Student: The target is the HTH-type transcriptional repressor YvoA.

Target sequence: MIILDYQDRRPIYEQITEKFRTLIYQGALPAGSRLPSVRQLAMELSINPNTIQRAYMTLEQEGLIYPVKGKGNFVAETQQIQEKSKEDFRKEFLELVRRGINTGMTEEELMTLVQKGYEEEQR

Starting nanobody, numbered sequentially: QLQLVESGGGLVQAGGSMRLSCAASGSSGYLFDGWHRQAPGKQRELVAAILSDLTAYDDSVKGRFTISRDNTKNTVYLQMNSLKVEDTAVYYCARTEIDGGKLKEYWGQGTQVTVSS

Predicted starting complex, target first:
């Protein structure tokens, strides 16, 4: 039984989904681009087409791609999605701060944690 | 395992053309190929990308650069036309592929492109 994993143990379709998400947010796959078909990409990667289909369905559910009947899947404009993602993060963060206050954490302690988080990412 | 080797860089006059090659060895399957560049004092930036039959370009090179792939040679090319002095940089190829059931990203060591006026 392996509980700790220093390697990515996510299903391959989740890894593919994350890669596409990153490429779309970074602008490497610009809005309006037509993605390869499920069949073509699965063939090139030598993986089950259902794996690509799951990845594309997840991206569509997240609003990062949209289908056009008879033409394929296309990269969506991501600006509004990024803004919504920040808004959701803001709400979650404020809720976490409230729980920290109820636990007895001071404003100074919380601010120090934020600084630590930035320092760890910059390292 | 997978190794990426860039070639084709060097000195060229402004207005000229150059073709970079990125040969891959040990590859089993790939998702994404890209060319990046890093000019002195600047951050590395994606210049061109290819994902299956989809190609994409940074605005600064659109219309001048063309990325392509030859699957029989497992090689990705960057055709650079109408070169400008500001295209001077170290150019890197990168590949994301499935290796051992995981996505992995590989980088070449880079090739210098210098455009003189």
């Amino acid at each position: 039984m392996i509980i700790l994993d220093y390697q990515d143990r996510r299903p391959i379709y989740e890894q593919i989904t994350e890669k596409f998400r990153t490429l779309i947010y970074q602008g490497a796959l610009p809005a309006g681009s037509r993605l390869p078909s499920v069949r073509q990409l699965a063939m090139e990667l030598s993986i089950n087409p259902n794996t690509i289909q799951r990845a594309y369905m997840t991206l569509e559910q997240e609003g990062l791609i949209y289908p056009v009947k008879g033409k394929g899947n296309f990269v969506a404009e991501t600006q509004q999605i990024q803004e919504k993602s920040k808004e959701d993060f803001r709400k979650e963060f404020l809720e976490l701060v409230r729980r920290g206050i109820n636990t007895g954490m001071t404003e100074e302690e919380l601010m120090t944690l934020v600084q630590k988080g930035y320092e760890e990412e910059q390292r | 395992q997978l190794q990426l080797v860039e070639s084709g860089g060097g000195l060229v006059q402004a207005g000229g053309s150059m073709r970079l090659s990125c040969a891959a060895s040990g590859s089993s399957g790939y998702l994404f190929d890209g060319w990046h560049r890093q000019a002195p004092g600047k951050q590395r930036e994606l210049v061109a990308a290819i994902l299956s039959d989809l190609t994409a370009y940074d605005d600064s090179v659109k219309g001048r650069f063309t990325i392509s792939r030859d699957n029989t040679k497992n090689t990705v090319y960057l055709q650079m036309n109408s070169l400008k002095v500001e295209d001077t940089a170290v150019y890197y190829c990168a590949r994301t592929e499935i290796d051992g059931g995981k996505l992995k990203e590989y980088w070449g060591q880079g090739t210098q492109v210098t455009v003189s006026s």

Tutor: All structures and changes in binding here are predictions, not measurements.

Student: What do S52F, T96W, K102S and L103Y do to the nanobody?

Tutor: They are predicted to impair binding greatly. The original residues hydrogen-bond to the target's Glu44, Lys19, Gln7 and Gln15, respectively. Three new aromatic rings may crowd the interface, but the mutant cannot be placed reliably, so the cause is uncertain.

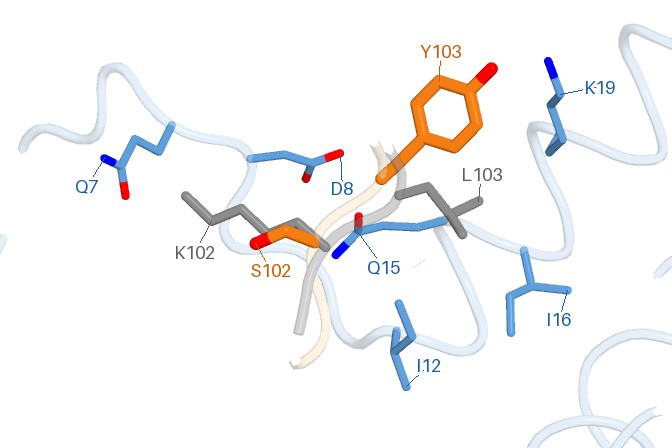
L103Y and K102S laid onto the earlier pose near target Gln7 and Gln15, with old side chains gray, new ones orange and target residues blue. Here and below, any dashes link polar atoms that lie close in one sampled model; the text counts only contacts that most of the models share.

Student: What about S52L with L54H?

Tutor: That mutant scores below the starting design. Leu52 touches more of the target but gives up serine's hydrogen bond to Glu44. His54 trades leucine's packing against target Leu29 and Ser33 for contacts with Arg34 and Pro36. The new contacts apparently do not repay those lost.

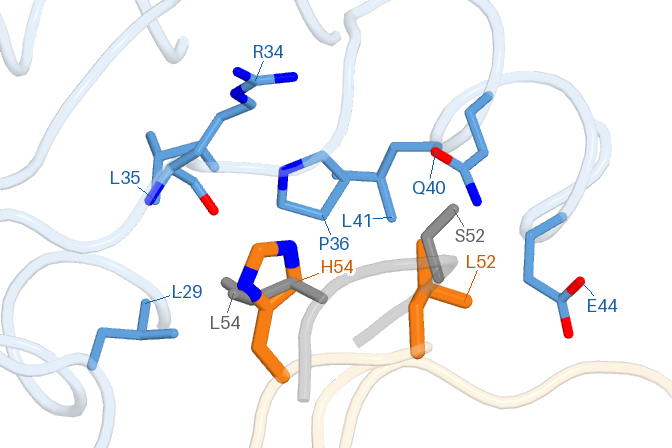
S52L and L54H near target Leu29, Arg34, Pro36 and Glu44.

Student: And L51D?

Tutor: A predicted loss. Leu51 sits against the target's Phe20, Leu29 and Pro36. The mutant has no trustworthy pose, but burying a charge in that hydrophobic patch is probably costly.

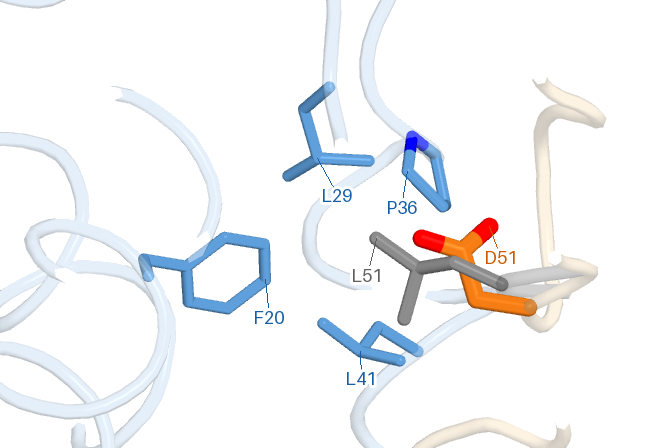
L51D laid onto the earlier pose beside target Phe20, Leu29 and Pro36.

Student: How do Y30F, L51A, G101N and K102R fare?

Tutor: They rank about level with the start, which remains the incumbent. Ala51 loses most of leucine's packing and Arg102 lacks lysine's hydrogen bond to target Gln7, while positions 30 and 101 stay marginal. Binder Leu31 and Phe32 gain contacts, so opposing effects may cancel.

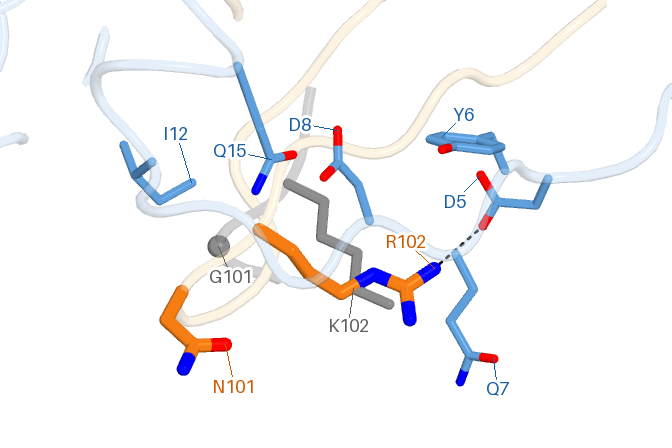
K102R and G101N near target Gln7, Asp8, Ile12 and Gln15.

Student: What does G101N do alone?

Tutor: It is predicted to improve binding and is carried forward. In the CDR3 loop, Gly101 only grazes target Ile12 and Gln15, whereas Asn101 makes a backbone hydrogen bond to Gln15. Replacing flexible glycine may steady the loop in a shape that suits this bond.

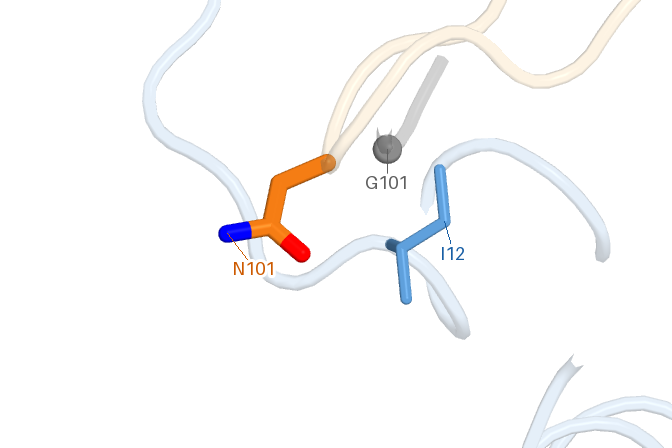
G101N beside target Ile12.

Student: Suppose we add G29Y, Y30T, T96S and L103V?

Tutor: Predicted binding hardly changes, so the incumbent stays. In a shifted pose, Tyr29 gains packing against target Leu45 and Ser46, and Thr30 remains peripheral. Ser96 loses threonine's hydrogen bond to target Lys19, and Val103 no longer reaches Ile16 or Lys19. It looks like an even trade.

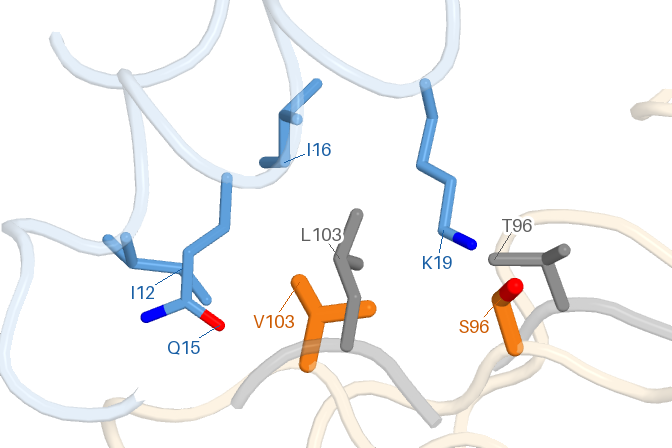
L103V and T96S near target Ile12, Gln15, Ile16 and Lys19.

Student: And S52K, D53S, N101Q and L103W?

Tutor: A large predicted loss. Lys52 forms a salt bridge with target Glu44, but the pose moves, and the hydrogen bonds from position 52 to target Gln40 and from 101 to Gln15 disappear. Trp103 loses target Lys19, and Ser53 makes no lasting contact. The bulkier residues may displace the binder.

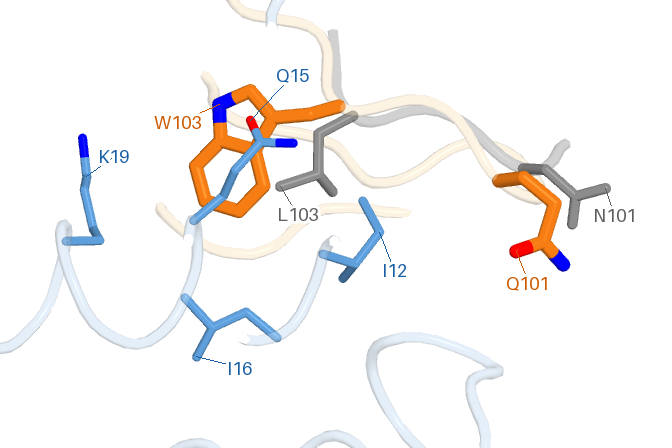
L103W and N101Q near target Ile12, Gln15 and Ile16, with the old binder laid onto the new pose.

Student: What happens with A56G?

Tutor: It ranks higher and becomes the incumbent. Ala56 in CDR2 rests on target Pro30, which glycine only brushes. Binder Ala49 now meets target Ala28 and binder Phe32 meets Lys19, though binder Leu31 loses Leu41. Removing the methyl group may let neighboring residues settle closer.

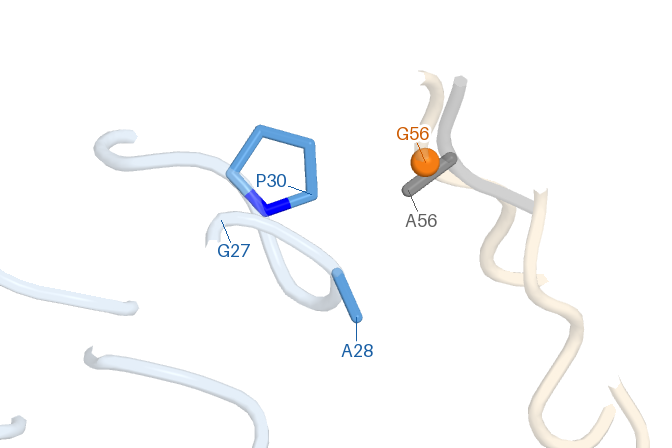
A56G beside target Gly27, Ala28 and Pro30.

Student: How about L51I with S52A?

Tutor: The pair is predicted to impair binding. Ile51 keeps target Phe20 and Leu29 but loses Pro36, and Ala52 has no hydroxyl to offer target Glu44. Either the altered branching or the missing hydrogen bond could be responsible.

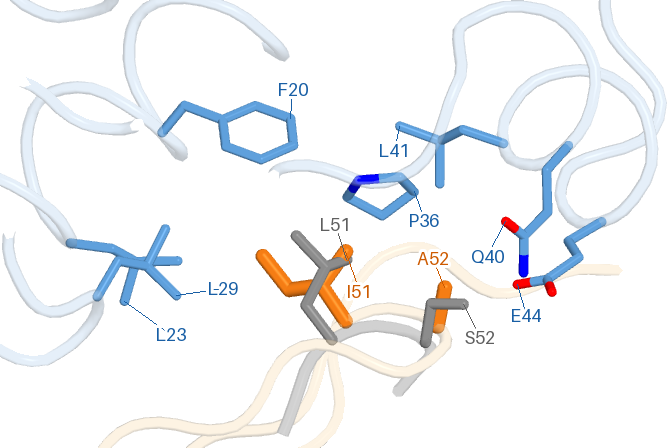
L51I and S52A near target Phe20, Leu29, Pro36 and Glu44.

Student: And K102P?

Tutor: It scores below the incumbent. Lys102 makes only glancing contact, while proline rests against target Asp8. However, neighboring Asn101 exchanges its backbone hydrogen bond to target Gln15 for a bond to Arg10's backbone, suggesting that rigid proline bends the loop unfavorably.

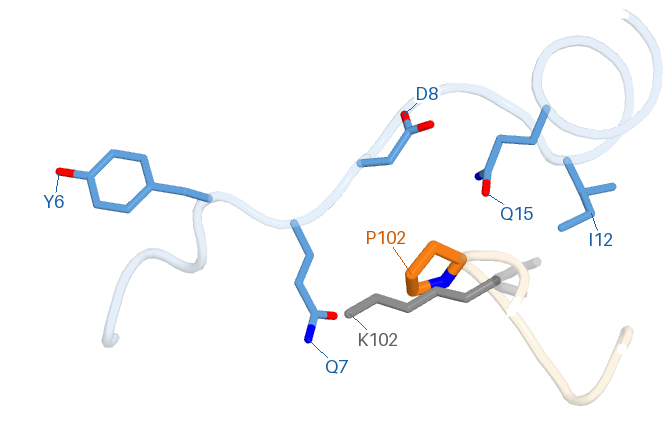
K102P near target Tyr6, Asp8 and Gln15.

Student: What comes of Y30P, F32S, L51A and K102R?

Tutor: That mutant ranks far lower. Ser32 gives up phenylalanine's packing against target Lys19, Leu23 and Ala28, and Ala51 largely withdraws from its hydrophobic patch. Pro30 stays marginal, and Arg102 meets target Arg9. Since an earlier mutant tolerates L51A, stripping two hydrophobic side chains together may be the trouble.

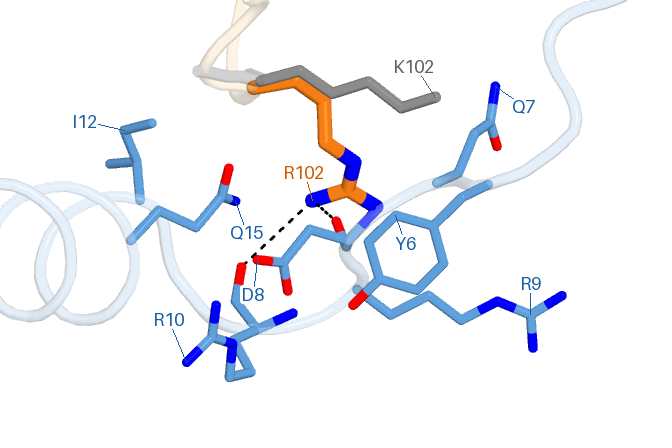
K102R near target Gln7, Asp8 and Arg9.

Student: And Y30I with F32V?

Tutor: A predicted gain, and both CDR1 mutations are kept. Position 30 skims target Leu45 before and after, while Val32 retains target Leu23 but loses Lys19 and Ala28. Valine keeps the site hydrophobic, but the contacts do not explain the improvement.

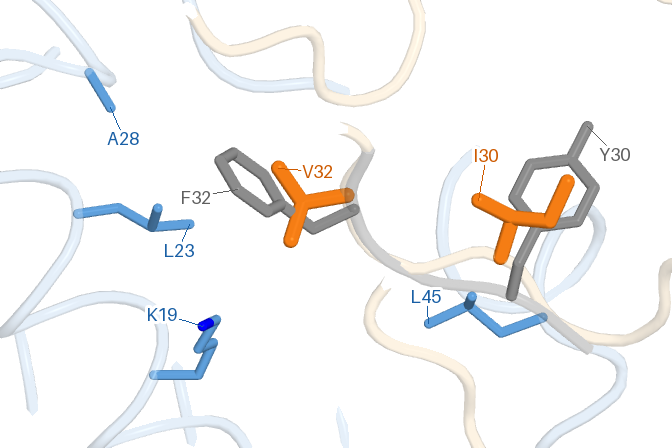
F32V and Y30I near target Lys19, Leu23, Ala28 and Leu45.

Student: What about L31F with L103Y?

Tutor: They score far below the incumbent. Leu31 lies against target Lys19, Phe20 and Leu45, and Leu103 along the target helix from Ile12 to Lys19. Rings may be too bulky there, though with no dependable pose and two mutations, neither can be singled out.

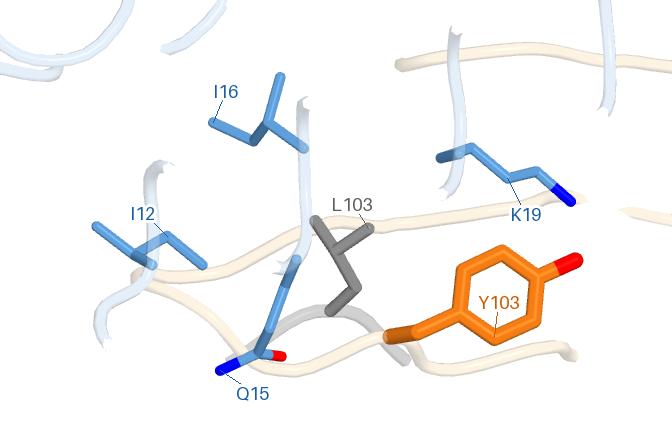
L103Y laid onto the earlier pose beside target Ile12, Gln15, Ile16 and Lys19.

Student: How do A49I and L51Y compare?

Tutor: They bring a large predicted loss. Ile49 adds target Leu23 and Leu29 to alanine's contact with Ala28. Tyr51 hydrogen-bonds to the backbone of target Arg34 but leaves Phe20, and binder Leu103 loses target Lys19. Enlarging both residues may overfill the patch.

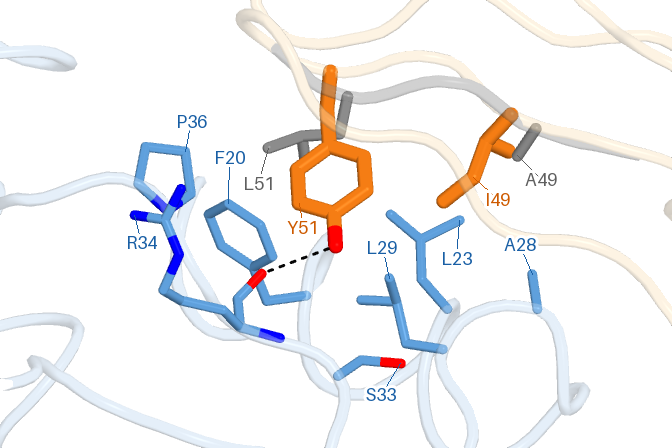
L51Y and A49I near target Phe20, Leu23, Leu29 and Arg34.

Student: What of G29P, L54V, I98V and K102R?

Tutor: Together they are predicted to improve binding, and all four are carried forward. Pro29 packs against target Leu45, which glycine only brushes, and Arg102 gains a hydrogen bond to the backbone of target Asp8. Val54 and Val98 shed contacts but keep target Leu29 and Leu45, respectively. Proline may also stiffen CDR1, but the credit cannot be divided.

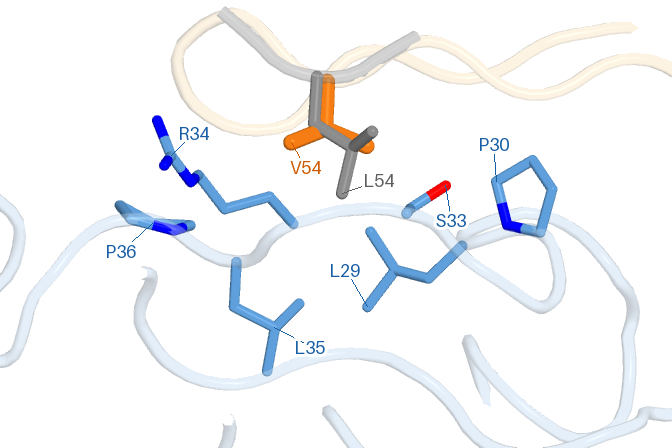
L54V near target Leu29, Ser33 and Pro36.

Student: And Y57F?

Tutor: It scores about the same and is not adopted. Either ring scarcely reaches target Gly27, so the hydroxyl seems to matter little.

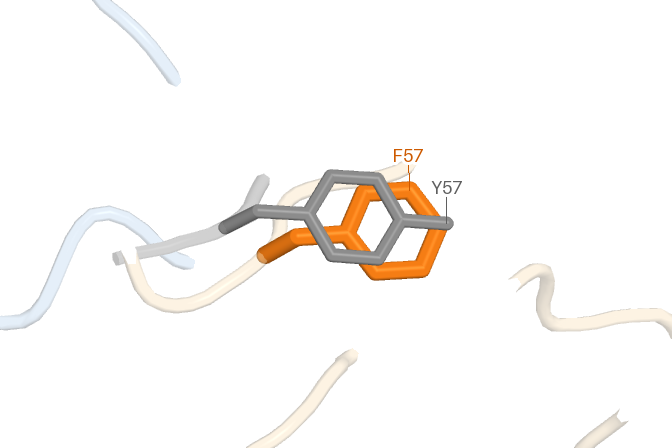
Y57F, with no target residue close enough to draw.

Student: What does R102Y do?

Tutor: The ranking is essentially unchanged, and arginine stays. Tyrosine replaces the hydrogen bond to target Asp8's backbone with packing against Gln7, perhaps a comparable contact along this target loop.

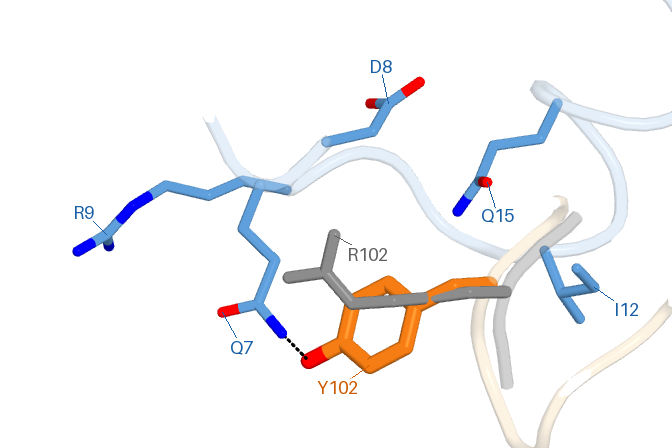
R102Y near target Gln7, Asp8 and Arg9.

Student: And P29K, V54E, N101Y and L103V?

Tutor: They are predicted to impair binding severely. Lys29 gains a hydrogen bond to target Ser46, but Glu54 leaves target Leu29 for Arg34, Tyr101 loses the backbone bond to target Gln15, and Val103 loses target Lys19. These losses plausibly add up.

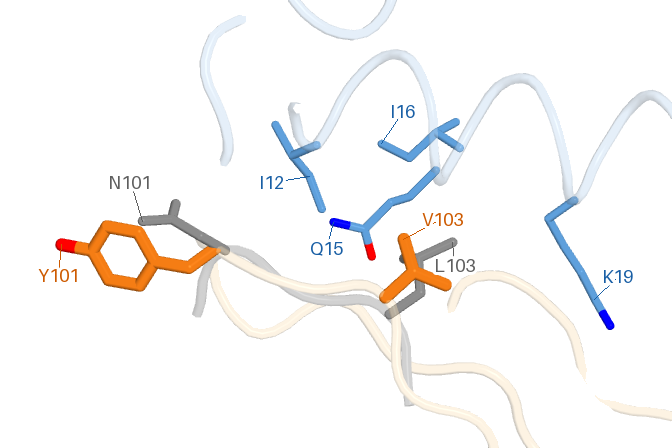
L103V and N101Y near target Ile12, Gln15, Ile16 and Lys19.

Student: Which design ranks highest overall?

Tutor: The one carrying G29P, Y30I, F32V, L54V, A56G, I98V, G101N and K102R. It scores far above the start, with a confidently predicted interface.

Its sequence: QLQLVESGGGLVQAGGSMRLSCAASGSSPILVDGWHRQAPGKQRELVAAILSDVTGYDDSVKGRFTISRDNTKNTVYLQMNSLKVEDTAVYYCARTEVDGNRLKEYWGQGTQVTVSS

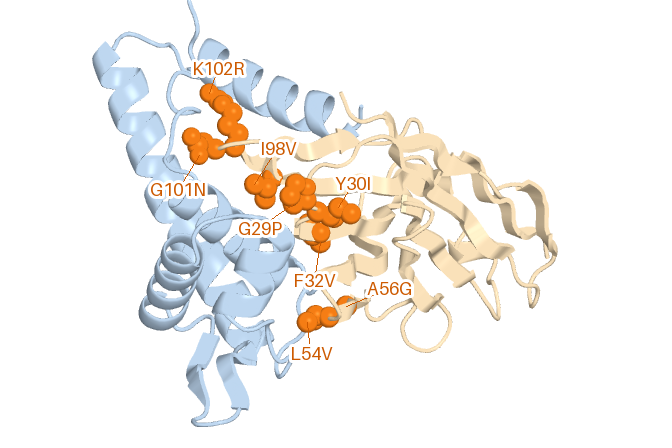
The final complex, with the target pale blue, the binder pale orange and side chains that differ from the start as orange spheres.

Student: So what does this target want from a binder?

Tutor: The predictions favor modest aliphatic side chains on its hydrophobic surface. Binder Leu31 and Leu51 share target Phe20, Val32 covers target Leu23, Val54 meets target Leu29, Pro29 and Val98 meet target Leu45, and Leu103 lies against target Gln15, Ile16 and Lys19. Glycine is preferred to alanine at 56.

They also favor keeping the surrounding polar contacts: binder Ser52 with target Gln40 and Glu44, binder Thr96 and Glu105 with Lys19, and backbone hydrogen bonds from binder Asn101 and Leu103 to Gln15.

They argue against aspartate at 51 and proline at the otherwise fairly tolerant 102. Mutants that replace Ser52, or put an aromatic ring at 31, 51 or 103, also consistently rank lower, although those mutations always come with others.